# A nanobody against a YlbF family regulator

A leucine on one of the target's helices lay at the centre of this site, surrounded in the starting model by leucine and phenylalanine side chains from the nanobody's CDR2 and CDR3. The target was a YlbF family regulator from unclassified Spirochaetota, possibly a single domain of the protein.

Target sequence: MEKYEFIVEKARELARMIENNEITVRYRESVEKMKHDAVAQRLLAELVRIGGELNNISGTDAEMTTGKAELEMLKNEFDNNIIVKDHILAQKEYLDMIKMVQERIKNPEM

Starting nanobody: QVQLQESGGGLVQAGGSLRLSCAASGRTFSIYTMGWFRKAPGKEREFVAAILEEFDFIYYADSVKGRFAFSRDNAKNTVYLQMNSLKPEDTAVYYCVAQTDFKFYILKPEEYDYWGQGTQVTVSS

The two are predicted to dock like this:
Amino acid sequence: MEKYEFIVEKARELARMIENNEITVRYRESVEKMKHDAVAQRLLAELVRIGGELNNISGTDAEMTTGKAELEMLKNEFDNNIIVKDHILAQKEYLDMIKMVQERIKNPEM
Amino acid sequence: QVQLQESGGGLVQAGGSLRLSCAASGRTFSIYTMGWFRKAPGKEREFVAAILEEFDFIYYADSVKGRFAFSRDNAKNTVYLQMNSLKPEDTAVYYCVAQTDFKFYILKPEEYDYWGQGTQVTVSS
């Protein structure tokens, strides 16, 4: 990779700046909190299980509507969990930053 | 925008093994879930396995638990499906899938925004 070693080194510098940015740090911390929060873990497992059960029995909108209502209640409980809410916000902010960086690399004259 | 490239399909005798690979490219940083679905002739698309990337939680369909193993290589943005003890009923086109936002219906095919081209797996008697 000697032909483009300078470019690769600049990419490494950028990666370090991204990883040290407060947005990235908050995002990483939010992931760790999610992984260690028993309530969030239980709610996520229930959302996956009910989604799987709907796949196994789904065949009509009526059946999906009944299971959909229960799933919507769990989504609401999950999304209103403070650990989950913080993760959703931190993830959005992180992804927005990454998107902007990628757009600038793609279109450097912006 | 995410692009998915599958490989590793083929013809194998019952009881044999295959390893499927799926390499992701593009905006891979936004991938929340990666997984595998399969479509057999005359059947609807069926969930096989998936991982919630940020948490490393892996889920399997009951029909493949204990026989299939999902894994990933983060450095290569690649996931694998090791398929052991293959049966004729595993014959299908296997699709790599990804979703870029949190969605609860990880077992439903319509919840995945990105699909690979598919790779054929044929298990003979």
């Amino acid at each position: 990779m000697e032909k483009y070693e300078f470019i690769v080194e600049k990419a490494r510098e950028l990666a370090r700046m991204i990883e040290n940015n407060e947005i990235t740090v908050r995002y990483r911390e939010s992931v760790e909190k999610m992984k260690h929060d028993a309530v969030a873990q239980r709610l996520l497992a229930e959302l996956v299980r009910i989604g799987g059960e709907l796949n196994n029995i789904s065949g009509t909108d009526a059946e999906m509507t009944t299971g959909k209502a229960e799933l919507e209640m769990l989504k609401n409980e999950f999304d209103n969990n403070i650990i989950v809410k913080d993760h959703i916000l931190a993830q959005k902010e992180y992804l927005d930053m990454i998107k902007m960086v990628q757009e600038r690399i793609k279109n450097p004259e912006m | 925008q995410v692009q998915l490239q599958e490989s590793g399909g083929g013809l194998v005798q019952a009881g044999g093994s295959l390893r499927l690979s799926c390499a992701a490219s593009g905006r891979t940083f936004s991938i929340y879930t990666m997984g595998w679905f399969r479509k057999a002739p005359g059947k609807e698309r069926e969930f096989v396995a998936a991982i919630l990337e940020e948490f490393d939680f892996i889920y399997y369909a009951d029909s493949v638990k204990g026989r299939f193993a999902f894994s990933r290589d983060n450095a290569k943005n690649t996931v694998y499906l090791q398929m052991n003890s293959l049966k004729p009923e595993d014959t299908a086109v296997y699709y790599c899938v990804a979703q870029t936002d949190f969605k609860f219906y990880i077992l439903k095919p319509e919840e995945y925004d990105y699909w690979g081209q598919g790779t054929q797996v044929t298990v003979s008697s």

All structures were computer models, and every effect on binding was predicted from them rather than measured. Residues are numbered sequentially along each chain, not by an antibody scheme.

The central leucine was target L44. Around it, the binder's CDR2 reached target V31, M34, K35 and Q41, while CDR3 covered L47, V48 and F78, and CDR1 touched Q91 and Q102. Each step mutated the current lead, initially the starting nanobody, and was compared with it.

## Step 1: E54P

With E54P in CDR2, the nanobody was expected to be a stronger binder. The glutamate had hydrogen-bonded to target Y27, whereas the proline rested against target V31. Binder R27 gained a hydrogen bond to target Q102 and binder Y32 one to target H87, while binder K108 left target N55. Proline may have suited the nonpolar valine and steadied the loop. This became the current lead.

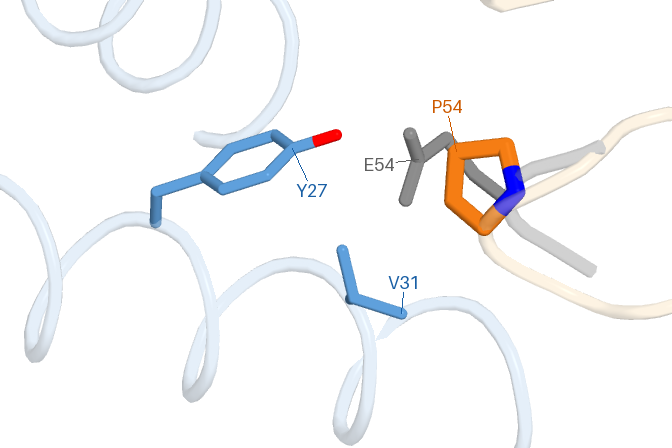
E54P beside target Y27 and V31, with the old side chain in gray, the new one in orange and target residues in blue. Here and below, any dashes link polar atoms that lie close in one sampled model; some don't hold up in repeat predictions, and the text doesn't count them.

## Step 2: F104V and Y105N

Pairing F104V with Y105N in CDR3 left the design about as likely to bind, by the model. The valine kept the phenylalanine's contacts with target L47, K75 and F78 but not D79. The tyrosine had lain against target L71, while the asparagine only grazed target K75. Retained packing at 104 may explain the tolerance, although the two effects could not be separated. Neither mutation was kept.

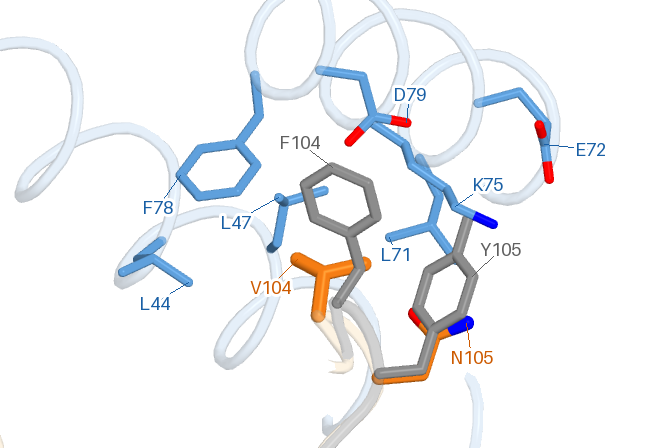
F104V and Y105N among target residues including L47, L71, K75 and F78.

## Step 3: F57D

F57D in CDR2 was expected to give a far weaker binder. The phenylalanine had packed against target K35, Q41 and L44, and with aspartate the model could not place the nanobody reliably. A short, charged side chain was probably a poor cover for the leucine, even with a lysine nearby. The current lead stood.

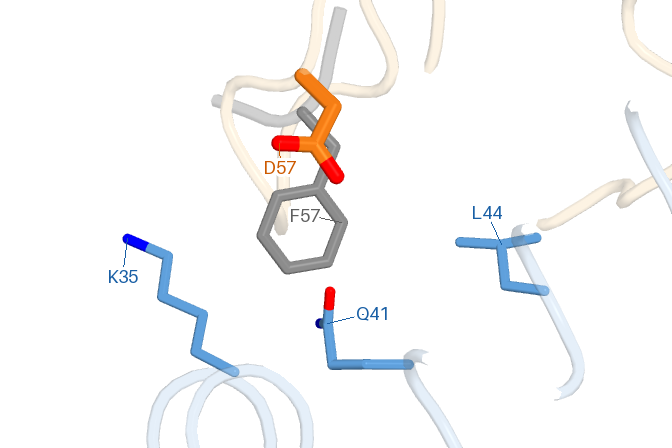
F57D near target K35, Q41 and L44.

## Step 4: L52A

The CDR2 mutation L52A made binding much less likely, by the model, and was dropped. Binder L52 had met target L44, leucine against leucine, and the alanine variant had no dependable docked structure. A methyl group presumably left a gap at the centre of the interface.

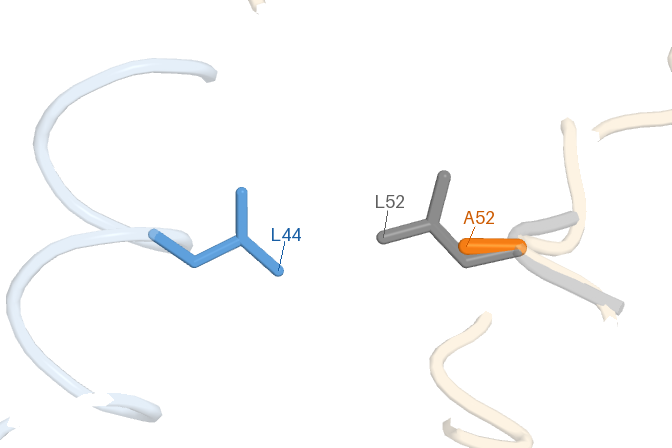
L52A next to target L44.

## Step 5: Y105H

Y105H in CDR3 produced what was expected to be a weaker binder. The tyrosine had contacted target L71, and with histidine the binding position became uncertain. Asparagine had been tolerated here alongside F104V, so lost bulk or added polarity was not a sufficient explanation. The tyrosine stayed.

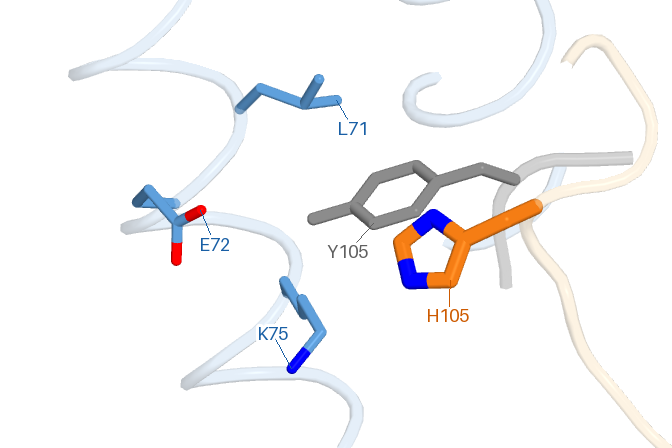
Y105H, with the variant laid onto the earlier design's pose, near target L71, E72 and K75.

## Step 6: F57W

After F57W in CDR2, the model rated the nanobody more likely to bind. The tryptophan kept the phenylalanine's contacts with target Q41 and L44, gave up K35, and reached M34 and A40. Binder Y59 also picked up target A45. The broader ring probably covered more of this nonpolar patch, consistent with the result for aspartate. F57W joined the current lead.

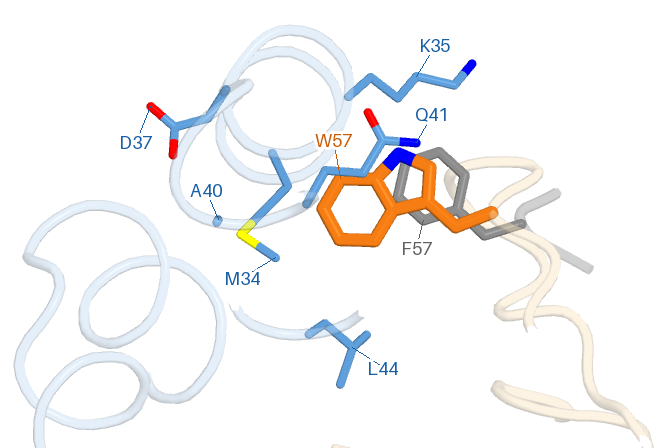
F57W among target residues including M34, K35, A40, Q41 and L44.

## Step 7: F55S

A much weaker binder was expected from F55S in CDR2. The phenylalanine had sat among target V31, M34, K35 and H87, and the serine variant yielded no trustworthy complex. Serine was probably too small and polar to bridge those side chains. It was not kept.

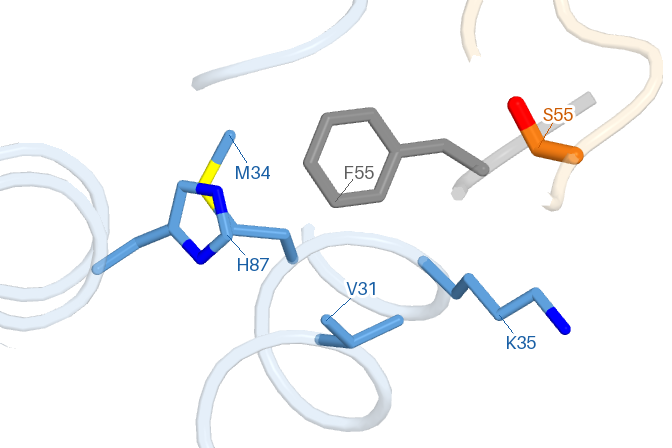
F55S, with the variant laid onto the earlier design's pose, beside target V31, M34, K35 and H87.

## Step 8: Y32N and L107A

Together, Y32N in CDR1 and L107A in CDR3 made the design more likely to bind, by the model. The tyrosine had hydrogen-bonded to target H87 and packed against H87 and Q91, whereas the asparagine hydrogen-bonded to Q91. The leucine had lain on target V48 and G51, while the alanine only brushed L47 and V48.

Elsewhere, binder Y59 gained a hydrogen bond to the backbone of target Q41, and binder F102 reached target M34. Smaller side chains may have let the nanobody seat better, but neither mutation could be credited alone. Both entered the current lead.

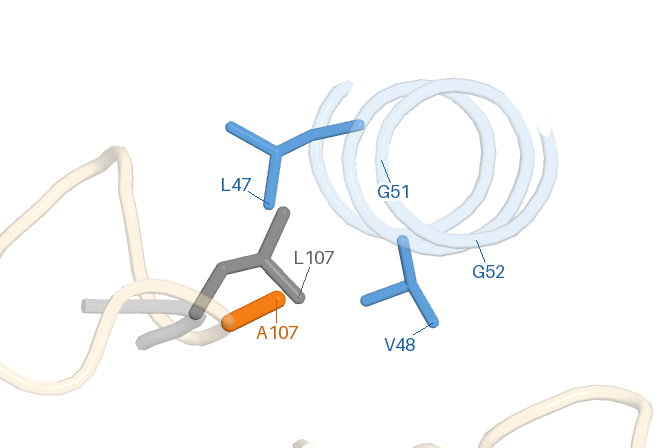
L107A near target L47, V48, G51 and G52.

## Step 9: Y105V

Y105V in CDR3 was expected to weaken binding and was set aside. In the current lead, the tyrosine packed against target L47 and K75; the valine touched L71 instead. Binder F102 lost its backbone hydrogen bond to target Q91, and binder F104 lost target L44 and L74, although binder F29 gained target L95. The cost may have come through these neighbours, but the contacts offered no simple rule covering valine, histidine and asparagine.

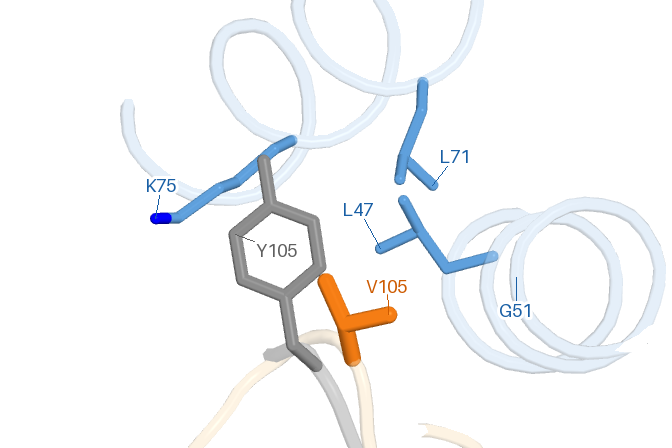
Y105V beside target L47, G51, L71 and K75.

## Step 10: Y59F

With Y59F in CDR2, the nanobody was less likely to bind, by the model. The ring still packed against target L44, A45 and V48, but removing the hydroxyl removed the hydrogen bond to the Q41 backbone. The pose shifted, bringing binder D62 near the like-charged target E53. Binder F102 lost target M34 and F78 and its hydrogen bond to Q91. The hydroxyl appeared to help fix the binder's orientation, and tyrosine was retained.

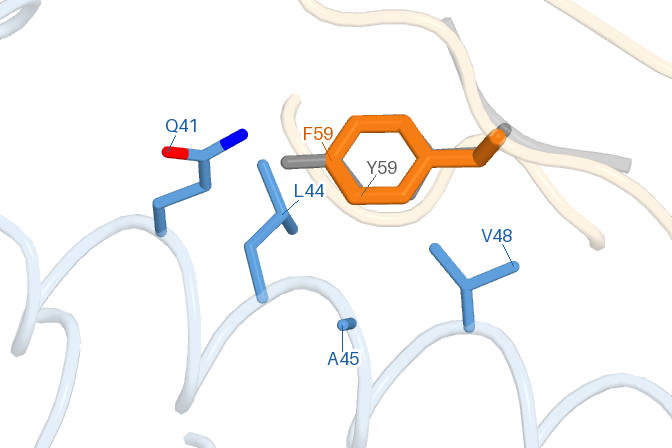
Y59F against target Q41, L44, A45 and V48.

## Step 11: F55Y

The F55Y variant, altered in CDR2, was expected to be a stronger binder. The tyrosine preserved the phenylalanine's packing against target V31, M34, K35 and H87 and added a hydrogen bond to H87. The gain probably came from offering the histidine a polar partner without sacrificing the ring. This became the current lead.

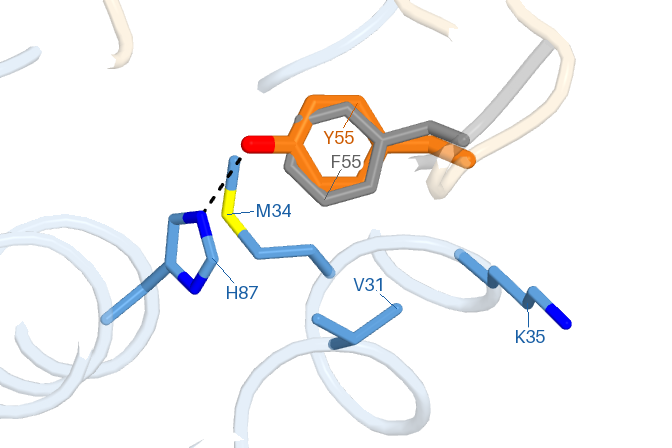
F55Y among target V31, M34, K35 and H87.

## Step 12: W57F and I106T

Combining W57F in CDR2 with I106T in CDR3 left the design far less likely to bind, by the model. The phenylalanine traded the tryptophan's contacts with target M34 and A40 for K35, and the threonine scarcely reached target V48, which the isoleucine had packed against. The pose moved, binder D62 again approached target E53, and the hydrogen bonds from binder Y59 and F102 disappeared. Step 6 suggested that losing tryptophan contributed, but I106T was never tested alone. Both were discarded.

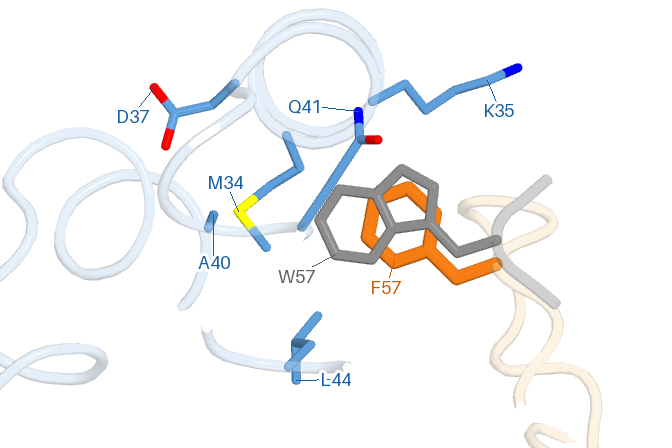
W57F near target residues including M34, K35, A40, Q41 and L44.

## Step 13: R27L

R27L in CDR1 was expected to bind about as strongly as the current lead. The leucine kept the arginine's packing against target Q102 but could not make its hydrogen bond. That bond, at the edge of the site, apparently contributed little. The arginine remained.

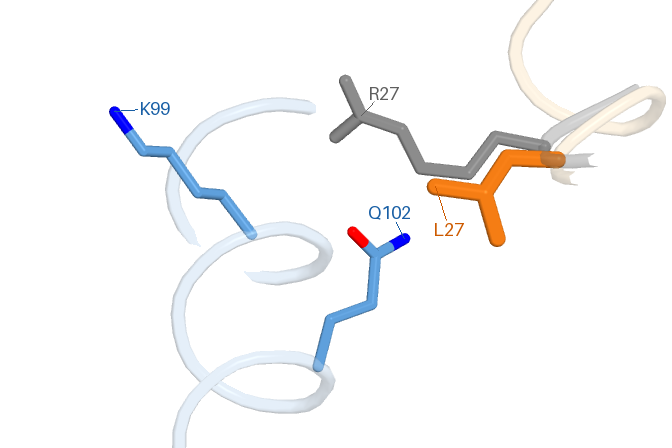
R27L beside target K99 and Q102.

## Step 14: F102L

By the model, F102L in CDR3 made binding less likely. The phenylalanine had packed against target M34, F78 and I88, with its backbone hydrogen-bonded to Q91; the leucine merely packed against Q91. In the shifted pose, binder F104 moved onto target M34 and off K75, and binder D62 neared target E53. Leucine, though hydrophobic, seemed unable to fill the ring's place. The current lead was unchanged.

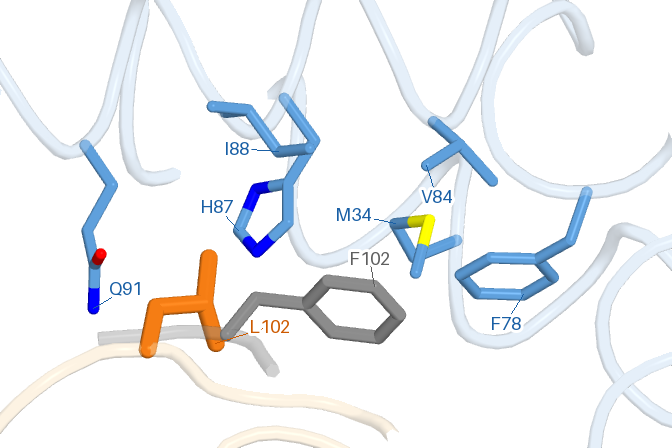
F102L among target residues including M34, F78, I88 and Q91.

## Step 15: T100K

The nanobody carrying T100K in CDR3 was expected to be a weaker binder. The threonine had only skimmed target Q91 and L95, and the lysine made no consistent target contact. Yet the pose shifted: binder N32 and Y59 lost their hydrogen bonds, and binder W57 left target A40. A new hydrogen bond from binder Y105 to target D79 did not compensate. The long, charged side chain may have disturbed the loop indirectly, and it was not adopted.

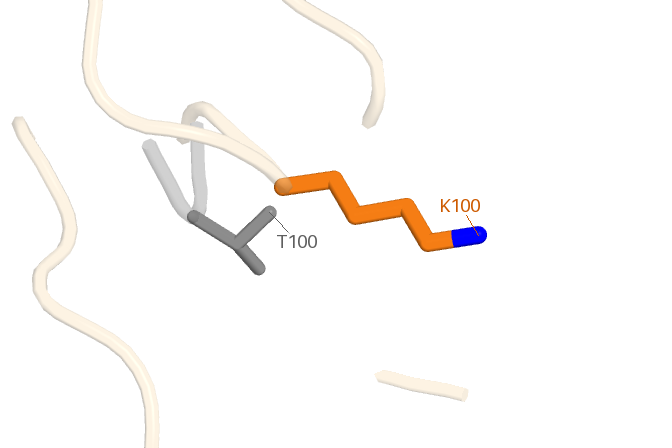
T100K, with the old binder laid onto the new pose and no target residue close enough to be drawn.

## Step 16: Y55S

Y55S in CDR2 made the nanobody much less likely to bind, by the model. The tyrosine had packed against target V31, M34, K35 and H87 and hydrogen-bonded to H87; with serine, no reliable arrangement emerged. Taken with step 7, this suggested that a hydroxyl helped only with a ring to position it and supply the packing. Tyrosine stayed.

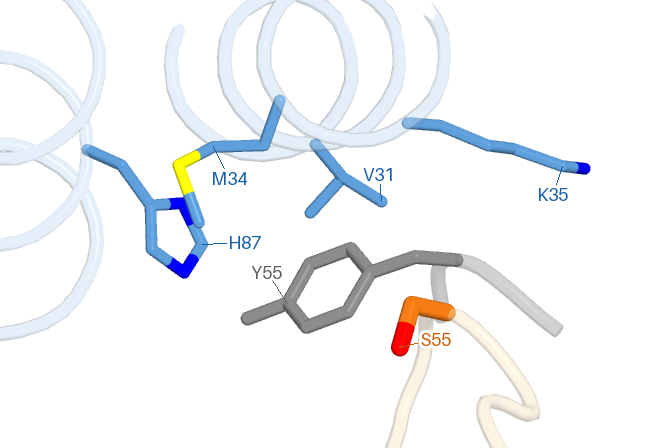
Y55S near target V31, M34, K35 and H87.

## Step 17: Y55F and T100K

A weaker binder was expected when Y55F in CDR2 accompanied T100K in CDR3. The phenylalanine kept the tyrosine's packing but lost the hydrogen bond to target H87. The lysine lacked even the threonine's faint contact with target Q91 and L95, and the pose shifted much as in step 15. Steps 11 and 15 had each disfavored one of these residues, so both plausibly contributed. Neither was carried forward.

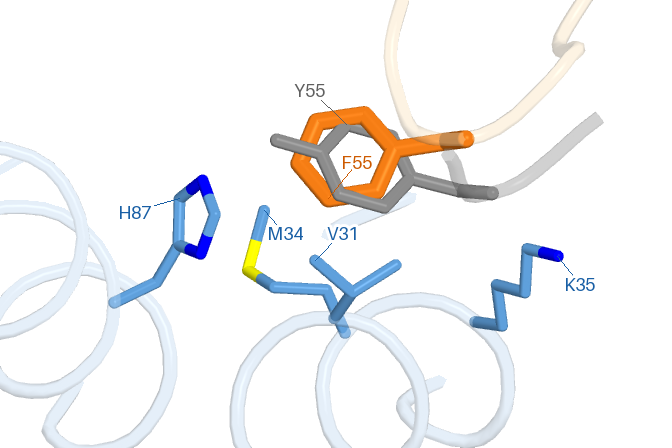
Y55F beside target V31, M34, K35 and H87.

## Step 18: R27S

R27S in CDR1 left the likelihood of binding essentially unchanged, by the model. The arginine had packed against and hydrogen-bonded to target Q102, which the serine hardly reached. Together with the leucine result, this suggested that neither interaction mattered much. The current lead was kept.

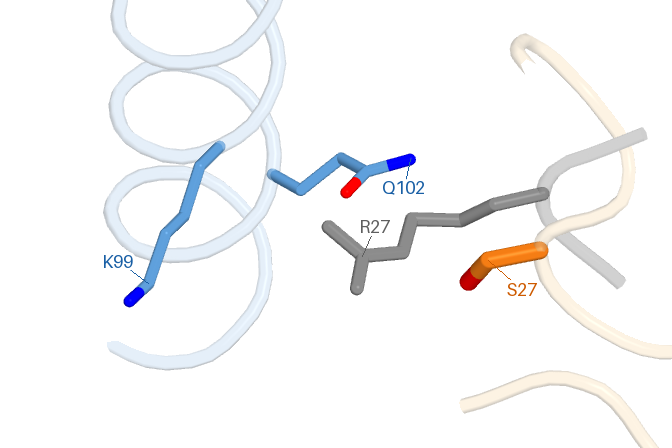
R27S near target K99 and Q102.

## The final design

The best design came from step 11 and carried Y32N, E54P, F55Y, F57W and L107A. It was expected to be a far stronger binder than the starting nanobody, and its interface was modelled with confidence.

Final sequence: QVQLQESGGGLVQAGGSLRLSCAASGRTFSINTMGWFRKAPGKEREFVAAILEPYDWIYYADSVKGRFAFSRDNAKNTVYLQMNSLKPEDTAVYYCVAQTDFKFYIAKPEEYDYWGQGTQVTVSS

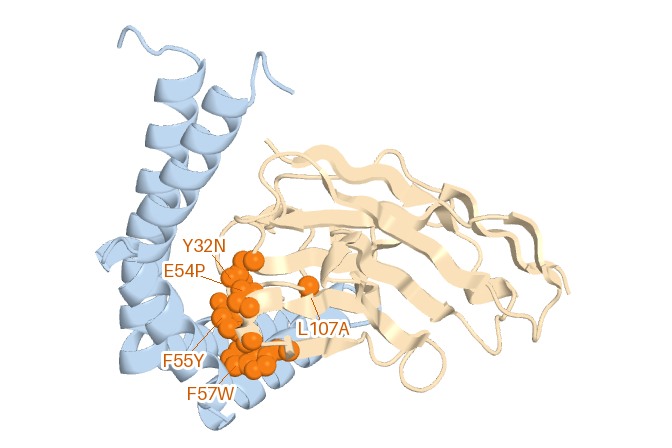
The whole final complex, with the target in pale blue, the binder in pale orange and the side chains that differ from the start as orange spheres.

## What this target wants from a binder

The predictions favored large nonpolar and aromatic side chains over the helical surface around target M34 and L44. In CDR2, that meant leucine at binder position 52 and tryptophan at 57, with proline at 54 against target V31. In CDR3, it meant phenylalanine at 102 against target M34, F78 and I88. Tyrosine was preferred at binder 55 and 59, where the rings packed and the hydroxyls reached target H87 and the Q41 backbone.

Binder N32 and A107 were favored as a pair. Tyrosine at 105 did better than histidine or valine, although asparagine was tolerated together with valine at 104. Binder position 27 accepted arginine, leucine or serine about equally.

The largest predicted losses came from alanine at binder 52, serine at 55, aspartate at 57 and the W57F and I106T pair. Lysine at 100 was also disfavored, despite making no steady contact. Several designs predicted to bind more weakly shared a shifted pose that brought binder D62 near target E53, a useful warning sign although it was not shown to be the cause.